# Designing a minibinder against a Helicobacter periplasmic protein

Target sequence: MKKIVFVFLVLVSGVFGESRFYDGDSTFKSGNMYFHDDGEMNYRNGDTLFLDNGDRIEKRGDSYYNSNGESTTKRGNTYFHDNGGMSWDLGGGNMIHSDEESQRRMEDLRDFEW

Starting minibinder, 66 residues: SPAVREVLKAGTKLVEEAPYMSLDEIVDGEDDYLEIVAKYPGSEEALEVAHVILMTVKAIMKAKSQ

Modelled complex:
């Protein structure tokens, strides 16, 4: 029923949040909750990001530490991943990644960059 | 294309200079380069050039660390 889906989308999108397209992902933010178009829901409390999969990411200065053991350091618009990969932020919701693993790691961090 | 020409020219300069720069200087140069690339967000060809340039700079950084 397209009318029901349309009404639901209008209610979700229009009242208490904002939307962003970032690195190939549409996100709706309402308060501290982040709703991604892949169905993931994340919660951010200051420097701590709780991922839908149960992982936690802690932002400490310019570094991000995932409870799964991964880490990333931001210097300027360049992200250095602990596996040696890199990601570059163009601004305007666009990024360049050295490989697919770097892209996946940046997907975990994306709600810090609001 | 004007976008590709500018992005390639700026990127070539960064690649040529990177061997003689510190890590901090390279990151600053990349920030300046990314600002140029960001002028043309709709140009897929310019983004492809930027990707090659940045991968080349990454290889240079790796070579300098050895």

The target site spans R75 to S98. Its strands present F80, M86, W88, L90 and I96, with R75 and the G76–N77 loop alongside. The binder meets this surface with its second and third helices. Below, residues numbered 75 or higher are the target's, and lower numbers are the binder's.

All structures and effects on binding here are computed, not measured. Each design is compared with the parent, the best sequence up to that point.

## 1. What does V37P + L54I + K58I do?

Prediction: Affinity decreases sharply.

In the parent, V37 rests on target L90, L54 on W88 and I96, and K58 along G85, M86, W88 and S98. The variant cannot be placed reliably. Proline disrupts helical hydrogen bonding and isoleucine branches close to the backbone, so distorted helices or a poorer fit may be responsible.

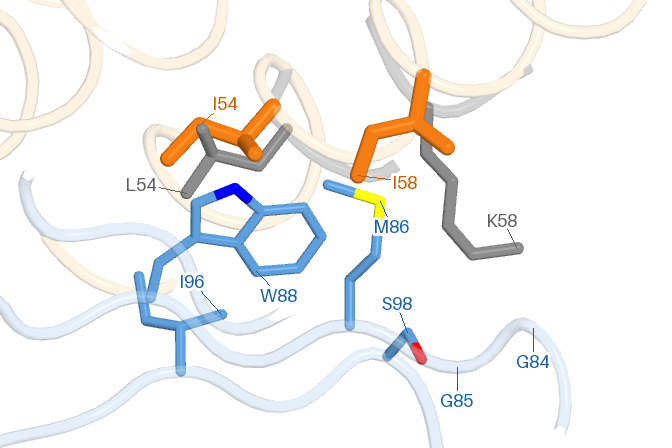
K58I and L54I, overlaid on the parent's pose near target M86, W88 and I96, with old side chains gray, new ones orange and target residues blue. These views use one predicted model apiece and draw its polar contacts as dashes; a bond that most other predictions lack is treated as absent in the text.

## 2. How does E30Q + D31M + L34I + V37L fare?

Prediction: The complex is strongly destabilized.

Along the parent's helix 2, E30 hydrogen-bonds to target T78 and W88, D31 hydrogen-bonds to N77, and L34 and V37 cover L90. No dependable binding mode emerges for the variant. Methionine cannot reproduce aspartate's hydrogen bonds, though any of the four mutations could contribute.

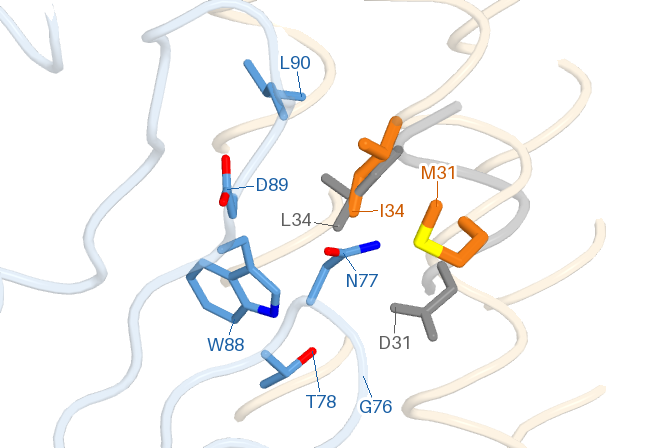
L34I and D31M, overlaid on the parent's pose near target N77, W88 and L90.

## 3. What follows from L34A + A38W?

Prediction: Affinity falls steeply.

L34 lies against target W88 and L90, while A38 only grazes L90. The variant's position is uncertain. Alanine probably leaves a gap in the hydrophobic contact that a bulky tryptophan, one helical turn away, cannot fill.

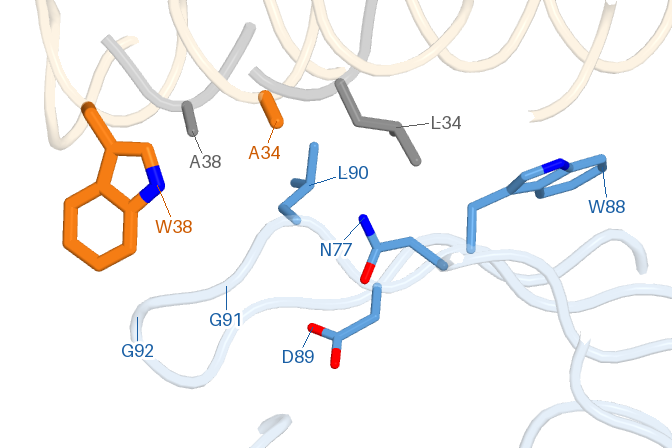
L34A and A38W, overlaid on the parent's pose near target W88 and L90.

## 4. What is the effect of E30L + K58Q?

Prediction: Affinity increases, and this design becomes the parent.

L30 gives up glutamate's hydrogen bonds to target T78 and W88, and only brushes them. Q58, on helix 3, keeps contact with M86 and W88 and hydrogen-bonds to the G84 backbone. K62 now bonds to that backbone too, and L34 reaches N77. Removing two charges beside the W88 ring may lower the cost of burying it, but neither mutation is tested alone.

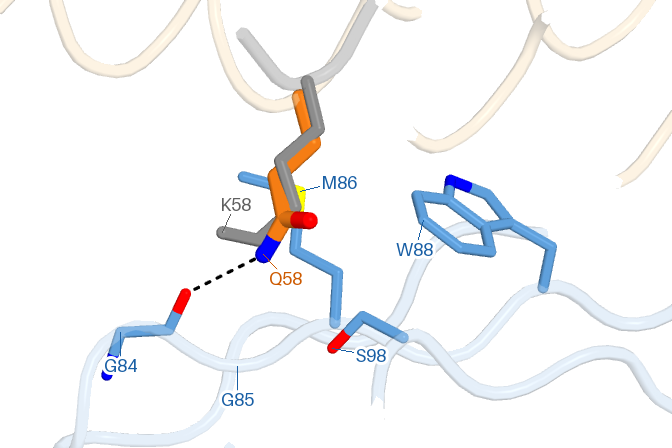
K58Q beside target G84, M86 and W88.

## 5. How does V27F + L30A + L34A compare?

Prediction: These mutations greatly destabilize the complex.

V27 sits against target R75 and F80, L30 is at the edge of W88, and L34 spans N77, W88 and L90. The variant has no trustworthy placement. The alanines likely uncover W88, while phenylalanine may crowd F80.

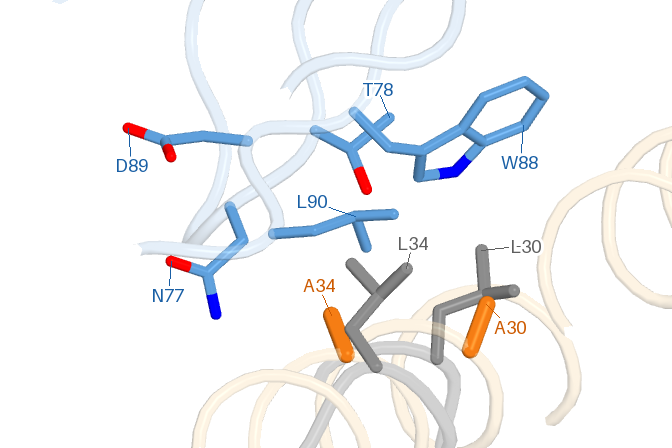
L34A and L30A near target T78, W88 and L90.

## 6. What happens with D31E + L47Y?

Prediction: There is a large decrease in affinity.

E31 keeps aspartate's contact with target G76 and its hydrogen bond to the N77 backbone, and adds a bond to the N77 side chain. Where L47 only skimmed L90, Y47 leans on L90 and N94 and hydrogen-bonds to N94. Elsewhere, K62 loses its bond to the G84 backbone. These contacts do not readily explain so large a drop: new hydrogen bonds are no guarantee of a better design.

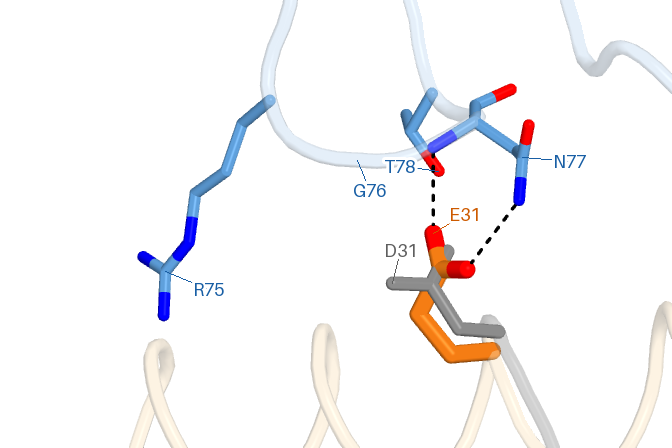
D31E beside target G76 and N77.

## 7. What does V27Y + M55Y + Q58Y do?

Prediction: The complex becomes far less stable.

The parent sets V27 against target R75 and F80, M55 against S98, and Q58 against M86 and W88. With three tyrosines, no clear arrangement is found. Their rigid rings may be too bulky for the space between the helices and the target's strands.

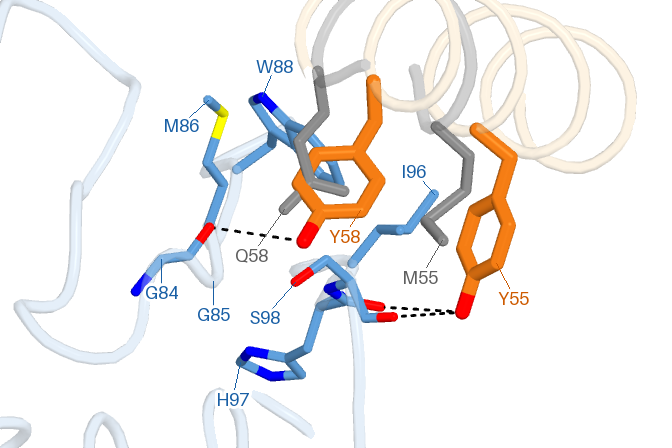
Q58Y and M55Y near target M86, W88 and S98.

## 8. How does D31E + A38I + H51F fare?

Prediction: Affinity drops markedly.

D31 bonds to the backbone of target N77, and A38 lies at the fringe of L90. H51 rests on I96 and bonds to the H97 backbone, a bond phenylalanine's ring cannot make. The variant's pose is unresolved. D31E is shared with design 6, which makes it suspect without proving it harmful.

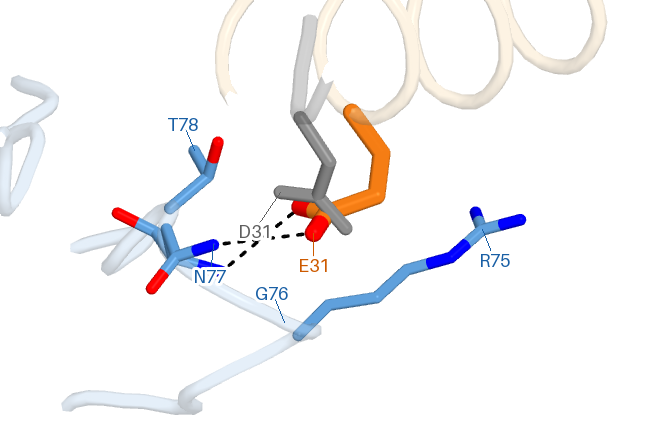
D31E near target G76 and N77.

## 9. What follows from D24N + L54F?

Prediction: This pair destabilizes the complex substantially.

In the parent, D24 forms a salt bridge with target R75, and L54 fits against W88 and I96. The variant cannot be positioned with confidence. Asparagine removes the charge that pairs with R75, and phenylalanine may overfill the leucine's space. Either could account for the loss.

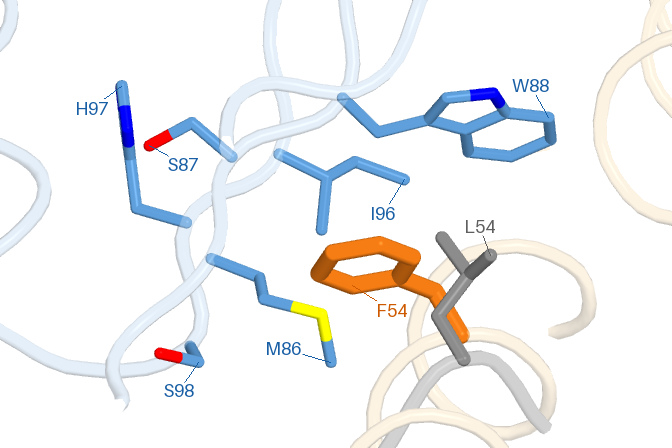
L54F near target W88 and I96.

## 10. What is the effect of V37M + Q58S?

Prediction: Affinity decreases by a wide margin.

V37 contacts target L90, while Q58 extends across M86 and W88 to the G84 backbone. No reliable pose remains. Serine is probably too short to cover that surface, and methionine may fit L90 less well than compact valine.

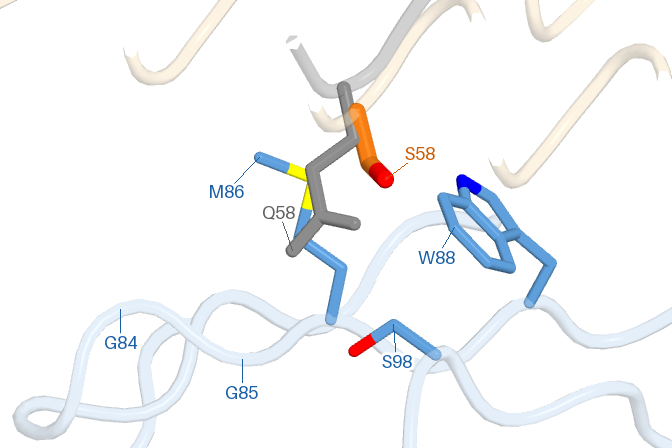
Q58S near target G84, M86 and W88.

## 11. How does V27I + D28S + V52E compare?

Prediction: The complex is stabilized, and all three mutations pass into the new parent.

I27 meets the same target residues as valine, R75 and F80, and its extra carbon may fill the space more snugly. Positions 28 and 52 make no lasting target contact before or after. They could act through the binder's fold or charge distribution, so isoleucine cannot take sole credit.

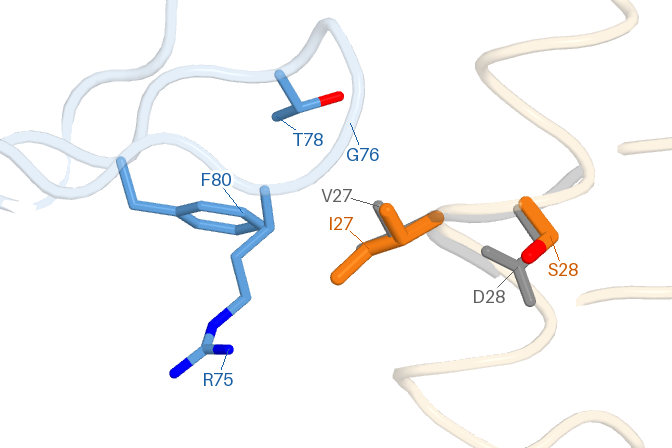
V27I and D28S near target R75 and F80.

## 12. What happens with M55N + Q58E?

Prediction: Affinity is greatly reduced.

M55 touches target S98, and Q58 hydrogen-bonds to the G84 backbone. The variant finds no convincing position. Glutamate has glutamine's shape, but lacks its side-chain hydrogen-bond donor and would bring a negative charge beside M86 and W88. Asparagine also shortens the reach toward S98.

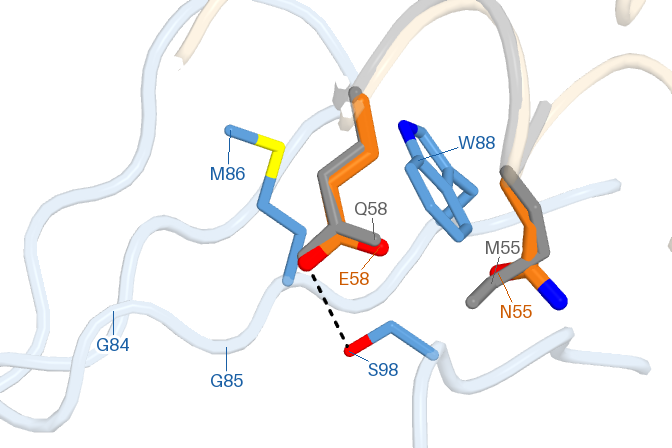
Q58E and M55N near target G84, W88 and S98.

## 13. What does I27V + L30F + L34E do?

Prediction: A severe loss of complex stability follows.

I27 contacts target R75 and F80, L30 skims T78 and W88, and L34 covers W88 and L90. The variant's placement is doubtful. Valine served at 27 in earlier parents, so likelier causes are the charge at hydrophobic position 34 or the ring at 30.

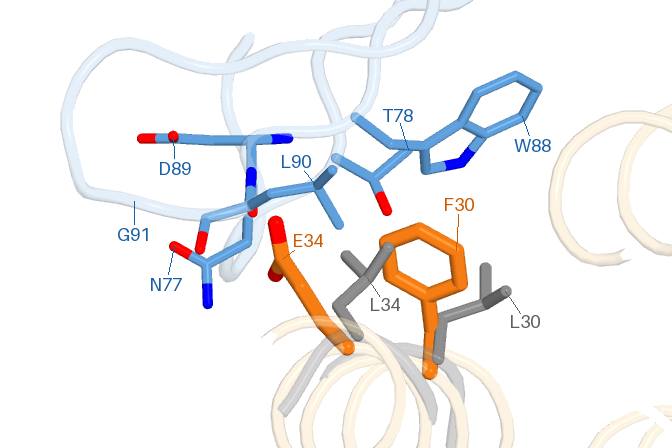
L34E and L30F, overlaid on the parent's pose near target T78, W88 and L90.

## 14. How does L30F + L34Q + L54T + M61Y fare?

Prediction: Affinity declines steeply.

The three leucines border target W88, and M61 lies against F80 and M86. No well-defined complex emerges. Glutamine and threonine put polar groups where leucine offered a hydrophobic surface, which plausibly suits W88 poorly. The added rings could also interfere.

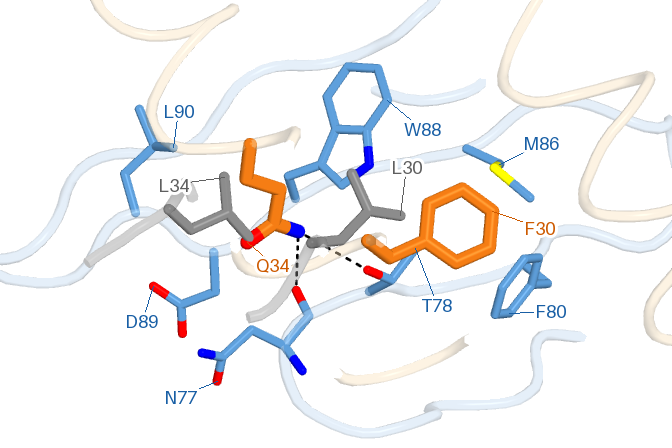
L34Q and L30F near target T78, W88 and L90.

## 15. What follows from L30I + L34Y + L54F + K62L?

Prediction: Together they strongly destabilize the complex.

The same leucines around target W88 are replaced, along with K62, which bonds to the G84 backbone. The pose again becomes uncertain. The replacements are largely hydrophobic, suggesting that shape matters here as well as oiliness.

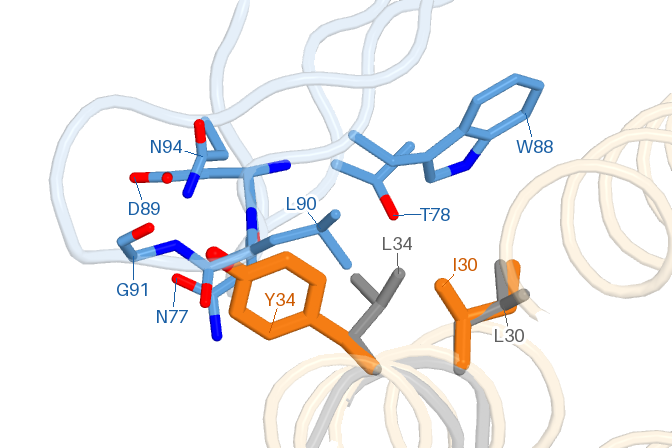
L34Y and L30I, overlaid on the parent's pose near target N77, W88 and L90.

## 16. What is the effect of L34I + Q58E + K62N?

Prediction: Affinity decreases greatly.

In the parent, L34 covers target W88 and L90, while Q58 and K62 both bond to the G84 backbone. The variant cannot be located reliably on the target. Shifted branching at 34 or a negative charge at 58 may be responsible, as in designs 2 and 12, and the shorter N62 may fall short of G84.

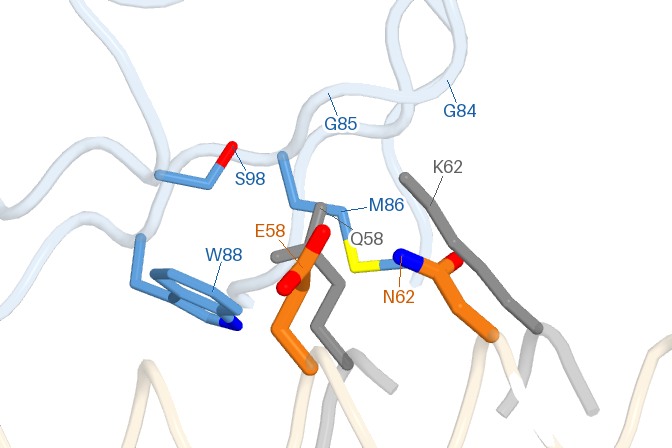
Q58E and K62N near target G84, M86 and W88.

## 17. How does L23M + A38G + Q58M + K62N compare?

Prediction: Affinity increases, and these mutations are kept.

M58 lies along target M86, W88 and S98, while N62 only brushes G84 and M86. Both hydrogen bonds to the G84 backbone are gone, so they appear dispensable in this setting. M23 lightly touches R75, where the parent's leucine had no stable contact, and G38 grazes L90 as alanine did.

Methionine's flexible, uncharged chain plausibly suits the M86–W88 surface, though its effect is not isolated. K62N appears here too, so it is unlikely to explain design 16 alone.

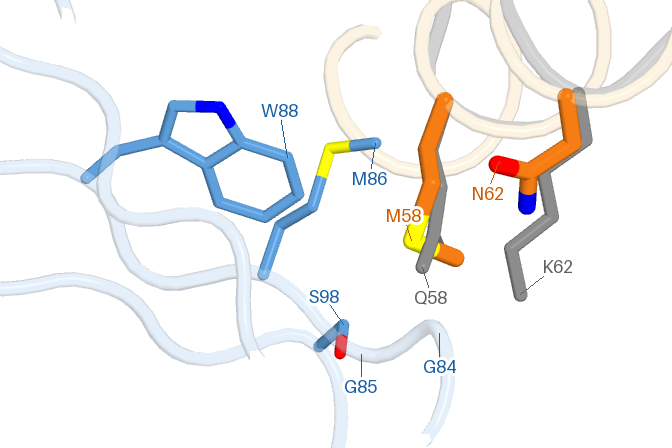
Q58M and K62N beside target G84, M86, W88 and S98.

## The final design

Design 17 is the best overall: SPAVREVLKAGTKLVEEAPYMSMDEIISGLDDYLEIVGKYPGSEEALEVAHEILMTVMAIMNAKSQ

Relative to the start, it carries L23M + V27I + D28S + E30L + A38G + V52E + K58M + K62N. Its predicted affinity is much higher, and its interface is modelled with confidence.

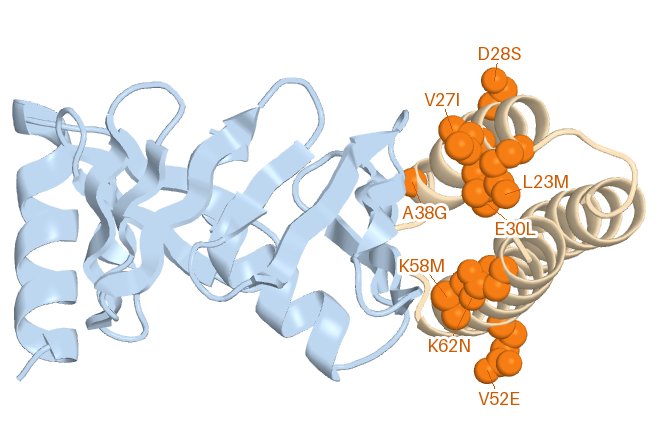
The final complex, with the target pale blue, the binder pale orange and side chains that differ from the start as orange spheres.

## What this target wants

The predictions favor a hydrophobic core of medium-sized side chains around target W88. Binder L34 covers W88 and L90, L54 covers W88 and I96, and V37 adds to the contact with L90. Position 58 does best with a long, unbranched, uncharged side chain, methionine or glutamine. I27 and M61 contact F80, M55 reaches S98, and leucine is favored at 30 despite its light contact.

Around that core, the favored designs keep their polar anchors: D24 paired with target R75, D31 bonded to the N77 backbone, and H51 bonded to the H97 backbone.

The predictions argue against replacing L34 or L54, adding aromatic bulk to the interface, putting proline in helix 2, or placing a short or negatively charged side chain at 58. Because every design combines mutations, these preferences are inferred from patterns across designs rather than established one position at a time.